# Side-chain changes in a minibinder against a cupin

The surface that the binder covered on its target, a cupin, was made of β-strands and the loops beside them. It included a strand with backbone available for pairing, several arginines and histidines, and some nonpolar side chains.

Target sequence: MPDLMPLVSSHMQAARADEHGRSAELVLRDGVLRQSIIALREGTELAEHNAPHAASLQVLVGRVRVTGEDDPVLTAGELHALTHQRHAVVALEDSVFLLTTVTSQPGEPPQRA

Starting binder, 67 residues: SKRKYTVFKVDPEDKEVMAQSGNTMYMFYNAEIDKKGKVKLPSGETFTVDLEKQKKGKEQDVIAEDN

Predicted complex (target, then binder):
Amino acid sequence: MPDLMPLVSSHMQAARADEHGRSAELVLRDGVLRQSIIALREGTELAEHNAPHAASLQVLVGRVRVTGEDDPVLTAGELHALTHQRHAVVALEDSVFLLTTVTSQPGEPPQRA
Amino acid sequence: SKRKYTVFKVDPEDKEVMAQSGNTMYMFYNAEIDKKGKVKLPSGETFTVDLEKQKKGKEQDVIAEDN
């Protein structure tokens, strides 16, 4: 999984063919660190039902609006940290982005940092 | 209240669920998923997934209930 660009192409093709206009794949997992390639057809949306511990979004192709606070529009190459509240990502055109999330740490004892 | 979703990905190890409702793909984080397929979200909402359908990659409709 060292080269994301073939995955960008295949997932965009899959999203265009999908009934719901989306395709997603977990491409990296290291403990609490997760990275997923997500493709959305124009007009489709990804929403957080709840906020993860931490997250960021990097647009690889296309153009999205990230809602929840200032509602920035992001294009290819732009990286945006998602705050600790719920966000949604609206595809303003066919888009692919890398979503990075940090999950809660399973089984970690209560400790001072 | 009750919310209907079409669940298409369940990851018990990473406690993540992906589901569709209308034109929106939803990410459910920090979901506790037991051996019988009962999902409990941090919000208190619950729903049940058929783990055999998930293993076969099949989508399934669920109703999430807030207790």

The binder's third strand paired with the target backbone from Glu45 to Asn50, while acidic binder residues met the target's Arg22, Arg29 and Arg34. All structures and binding outcomes here were computed, and none was measured in an experiment. Each trial changed one binder residue in the best design so far and was judged against that design.

## Trial 1: Gln20→Asn

Gln20→Asn was predicted to strengthen binding and was carried forward. On the binder's second strand, glutamine had rested against target His20 and hydrogen-bonded to target Arg22. Asparagine kept both interactions and also lay against that arginine. The shorter amide may have fitted more closely, although the binder's Asn23 and Thr24 gave up some contacts.

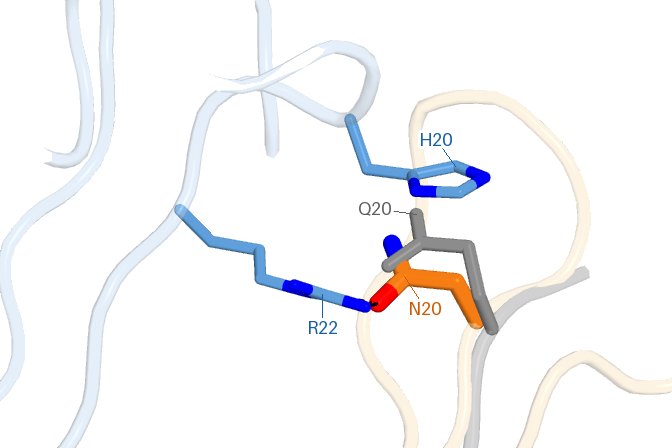
Gln20→Asn beside target His20 and Arg22, with the old side chain in gray, the new one in orange and target residues in blue. Dashes in these pictures mark polar contacts in a single prediction; the text follows the consensus of the predictions, so the two can differ.

## Trial 2: Asp14→Ser

With Asp14→Ser the modelled interaction got weaker, so aspartate stayed. From a binder loop it had formed salt bridges with target Arg29 and Arg34. Serine hydrogen-bonded to Arg34 but lost Arg29, suggesting that a neutral hydroxyl could not replace a negative charge between these arginines.

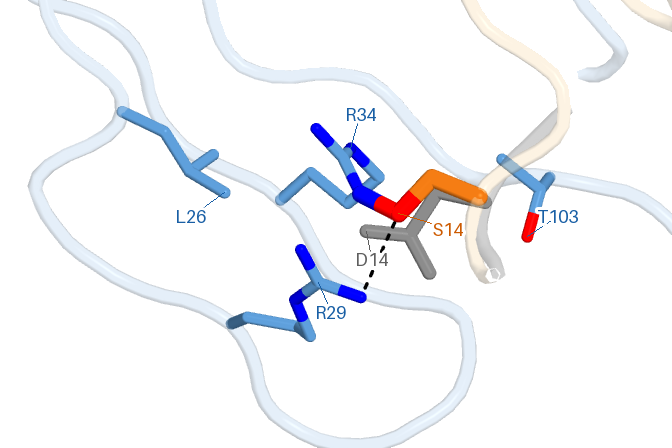
Asp14→Ser with target Leu26, Arg29, Arg34 and Thr103.

## Trial 3: Asp11→Gly

The Asp11→Gly variant was expected to be a weaker binder and was set aside. The first-strand aspartate had paired with target Arg29 and Arg34, whereas glycine made no lasting contact. Losing the side chain probably mattered, and glycine's flexibility may also have loosened the strand.

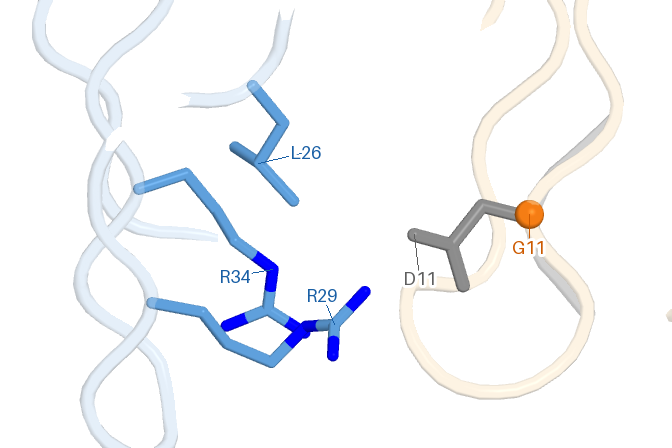
Asp11→Gly near target Leu26, Arg29 and Arg34.

## Trial 4: Phe28→Met

Phe28→Met made the modelled interaction stronger and was kept. Either side chain lay against target His49 from the third strand, so the differences appeared around it. Binder Leu41 now reached His49 too, binder Met27 touched target Leu99, and binder Thr24 regained a hydrogen bond to target Glu45, although binder Tyr29 left target Glu48. A flexible chain may have let its neighbours settle better than a rigid ring did.

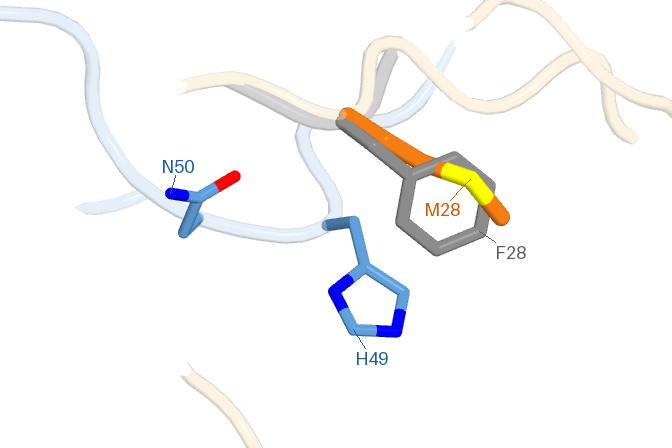
Phe28→Met beside target His49 and Asn50.

## Trial 5: Gln54→Met

Predicted binding was about the same after Gln54→Met, which was not adopted. Neither residue made steady contact with the target from this site in the binder's helix, which probably explained the lack of effect.

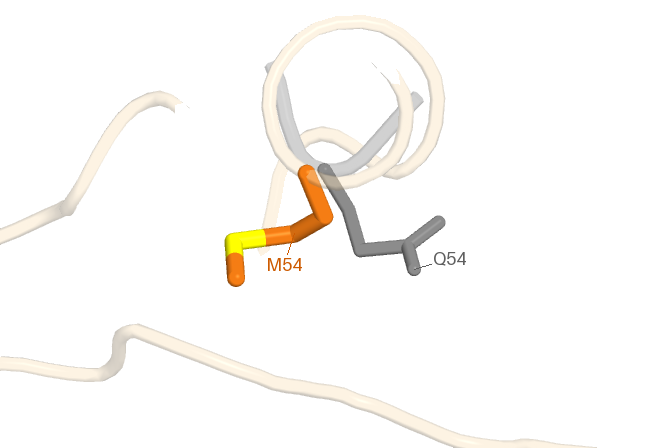
Gln54→Met, with no target residue near enough to be drawn.

## Trial 6: Ser43→Asp

Ser43→Asp left the modelled interaction essentially unchanged, and serine remained. Both residues only grazed target His49 from a binder loop, so the added charge apparently found no useful partner.

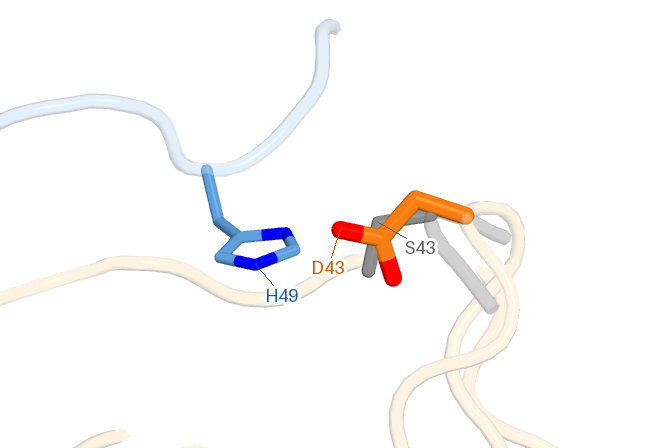
Ser43→Asp near target His49.

## Trial 7: Met25→Glu

Met25→Glu was predicted to weaken binding greatly and was rejected. In the third strand, methionine had nestled against target Arg22, Ile38 and Leu46 while its backbone paired with target Glu45 and Ala47. The variant could not be placed reliably on the target, so its contacts were unknown. A likely cause was the cost of burying a carboxylate in largely nonpolar surroundings, even with an arginine nearby.

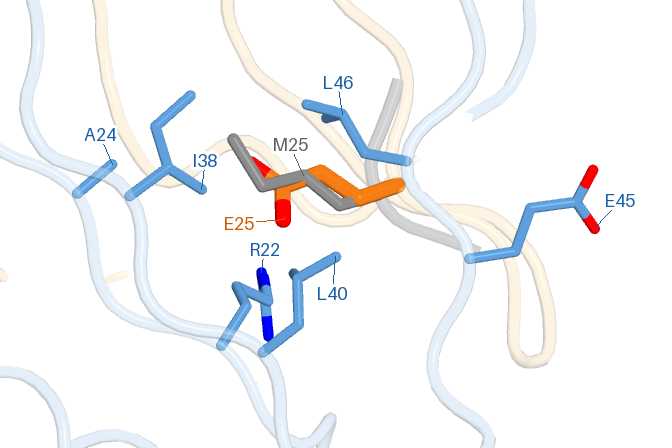
Met25→Glu among target Arg22, Ala24, Ile38, Leu40, Glu45 and Leu46.

## Trial 8: Lys9→Leu

Lys9→Leu gave a design expected to bind more weakly, and it was dropped. The first-strand lysine had only brushed target Ala24, and leucine had no steady contact, while binder Asn23 gained a hydrogen bond to the backbone of target Gly43. These contacts did not explain the loss.

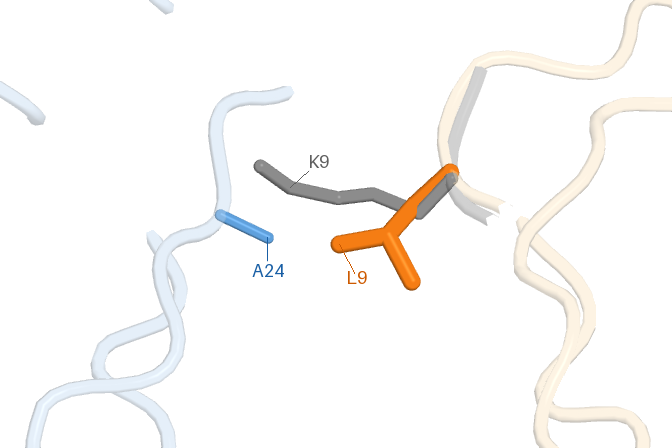
Lys9→Leu near target Ala24.

## Trial 9: Asp11→Trp

The Asp11→Trp variant was expected to bind about as well as the best design so far and was not taken up. Tryptophan traded the salt bridge to target Arg34 for packing against that arginine and target Leu26, with some contacts shifting elsewhere. Taken with the glycine result, this suggested that the position needed to touch the target but could do so through either charge or bulk.

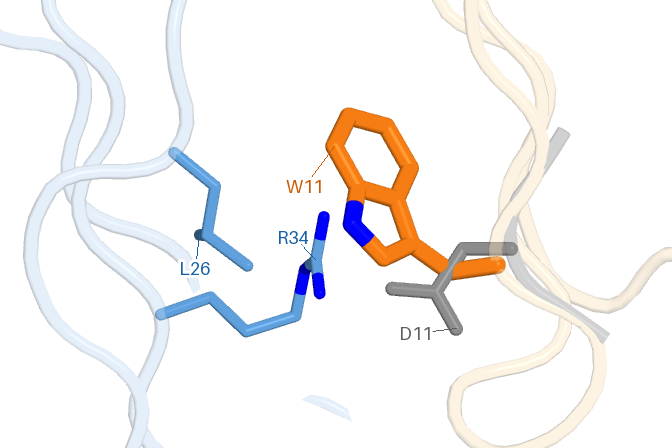
Asp11→Trp with target Leu26 and Arg34.

## Trial 10: Tyr29→Ser

Tyr29→Ser was predicted to weaken binding, so tyrosine was retained. At the end of the third strand, tyrosine had covered target Asn50, Pro52 and Thr101. Serine kept only the backbone hydrogen bond to Asn50 and was presumably too small to span the patch.

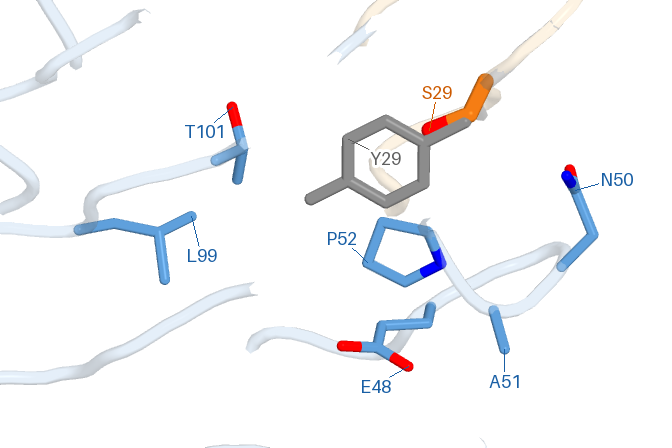
Tyr29→Ser with target residues including Asn50, Pro52 and Thr101.

## Trial 11: Leu41→Lys

The modelled interaction became much weaker with Leu41→Lys, and the change was discarded. Like leucine, lysine touched target His49 from the fifth strand. However, the binder's Glu45 lost its hydrogen bond to that histidine and binder Met27 left target Leu99, though binder Tyr29 regained target Glu48. A positive charge may have disturbed the arrangement around the histidine or the binder's own packing.

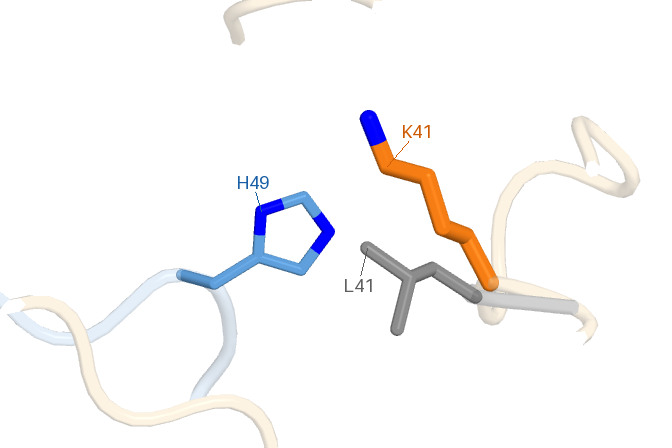
Leu41→Lys beside target His49.

## Trial 12: Met27→Arg

Met27→Arg was expected to make a far weaker binder and was not kept. Arginine preserved the third-strand backbone pairing and the contacts with target Leu46 and Leu99. Elsewhere, binder Asp11 and Glu16 lost their salt bridges to target Arg34, and binder Tyr29 slipped off target Thr101. Fitting a large charged group against leucines may have been costly and displaced other parts of the interface.

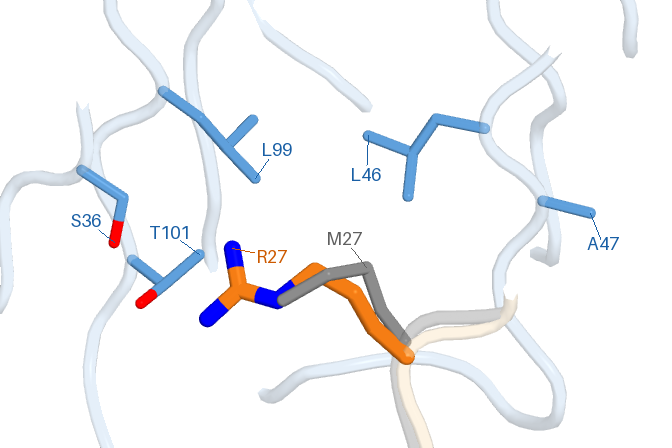
Met27→Arg among target Ser36, Leu46, Ala47, Leu99 and Thr101.

## Trial 13: Glu59→Asn

Glu59→Asn weakened the modelled interaction, and glutamate stayed. This loop residue had formed a salt bridge with target Arg22, despite lying near the negative charge of target Asp18. Asparagine only skimmed target His20 and Arg22, suggesting that the attraction had outweighed the repulsion.

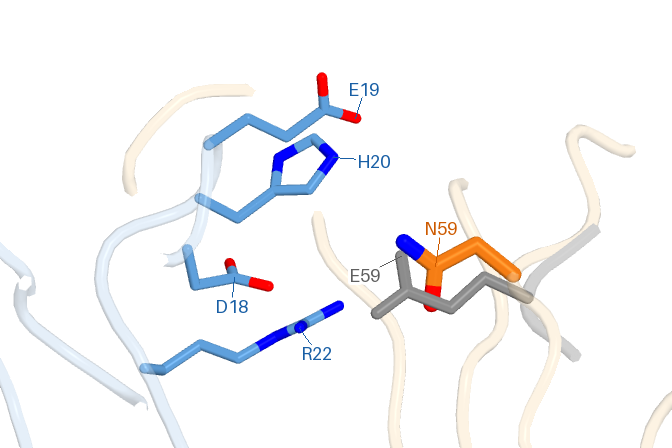
Glu59→Asn with target Asp18, Glu19, His20 and Arg22.

## Trial 14: Met25→Leu

The Met25→Leu variant was expected to be a stronger binder and became the best design so far. Leucine kept the backbone pairing and the contacts with target Arg22 and Leu46, though not Ile38. Binder Phe8 now lay against target Ser23 and Ala24, and binder Lys9 against Ala24, while binder Asn20 and Met27 lost packing with target Arg22 and Leu99, respectively. A shorter side chain that stayed nonpolar may have let the first strand move closer.

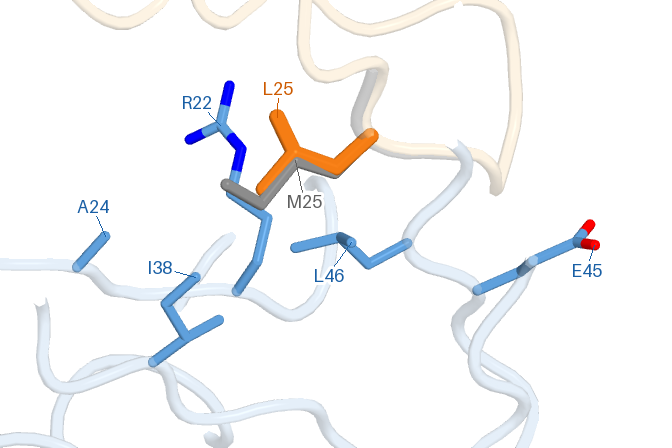
Met25→Leu among target Arg22, Ala24, Ile38, Glu45 and Leu46.

## Trial 15: Tyr29→Ile

Tyr29→Ile was predicted to weaken binding sharply and was rejected. Isoleucine still touched target Asn50 and Pro52 but, like serine, missed Thr101, so the ring's reach probably mattered. Binder Met27 also shifted from target Leu46 to Leu99, and binder Glu13 lost packing with target Arg29. The contacts did not clearly explain why the loss was larger than with serine, which had been tried in an earlier design.

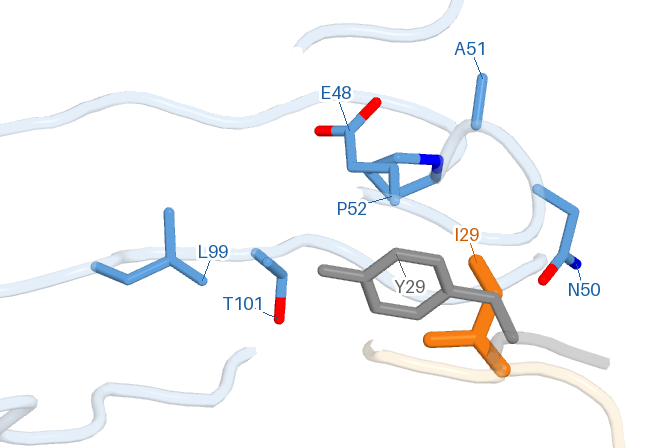
Tyr29→Ile with target residues including Asn50, Pro52 and Thr101.

## Trial 16: Glu59→Ser

With Glu59→Ser, predicted binding fell and the change was set aside. The salt bridge to target Arg22 gave way to a glancing contact. As with asparagine, the likely cause was that a short, neutral residue could not engage the arginine.

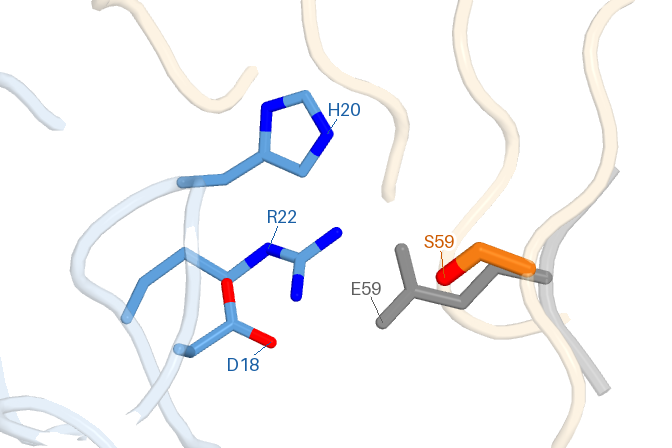
Glu59→Ser near target Asp18, His20 and Arg22.

## Trial 17: Tyr26→Pro

Tyr26→Pro made the modelled interaction far weaker and was discarded. Tyrosine had rested on target Ala47 and His49 from the middle of the third strand, and the variant yielded no trustworthy bound structure. Proline lacks a backbone NH and fits poorly within β-strands, so it probably distorted the pairing on either side as well as removing the ring.

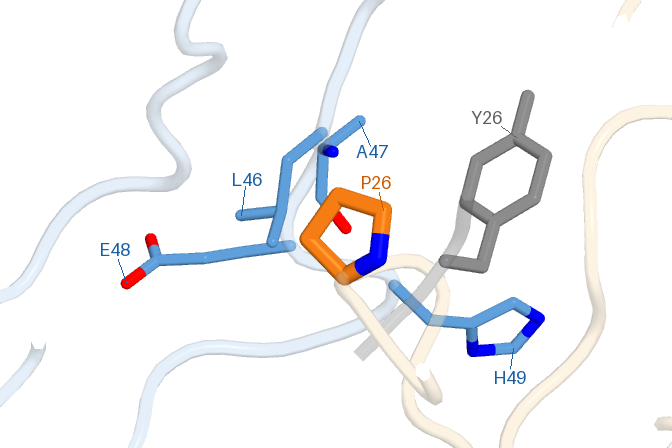
Tyr26→Pro laid onto the earlier design's pose, with target Leu46, Ala47, Glu48 and His49.

## The final design

The best design overall combined Gln20→Asn + Met25→Leu + Phe28→Met. It was predicted to bind far more strongly than the starting design, and its interface was modelled with confidence.

Final sequence: SKRKYTVFKVDPEDKEVMANSGNTLYMMYNAEIDKKGKVKLPSGETFTVDLEKQKKGKEQDVIAEDN

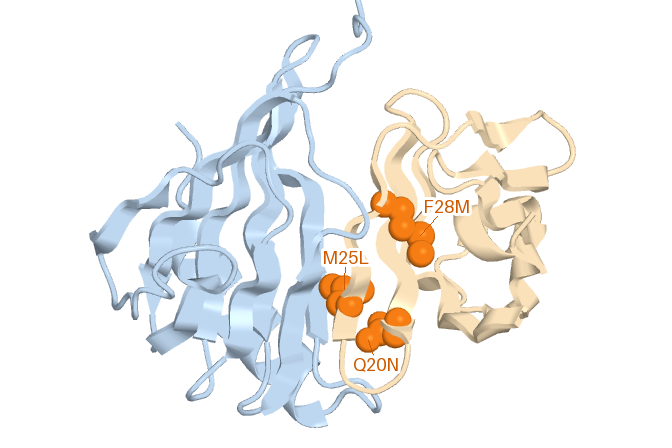
The whole final complex, with the target in pale blue, the binder in pale orange and the side chains changed from the start as orange spheres.

## What this target wanted from a binder

The predictions favored an unbroken binder strand paired with the target from Glu45 to Asn50. Along it they preferred nonpolar side chains at binder positions 25 and 27, facing target Leu46, with leucine better than methionine at 25. Target His49 was best served by methionine at binder position 28, accompanied by Tyr26 and Leu41, and tyrosine at position 29 supplied the reach to target Thr101.

Around that strand, the predictions favored acidic residues opposite the arginines: binder Asp14 for target Arg29 and Arg34, and binder Glu59 for target Arg22, which also suited the short amide of binder Asn20. Binder position 11 accepted aspartate or tryptophan, and position 9 preferred lysine to leucine for no evident reason. The predictions disfavored neutralizing positions 14 or 59, removing the side chain at 11 and losing the ring at 29, and they weighed heavily against glutamate at 25, arginine at 27, lysine at 41 and proline within the pairing strand.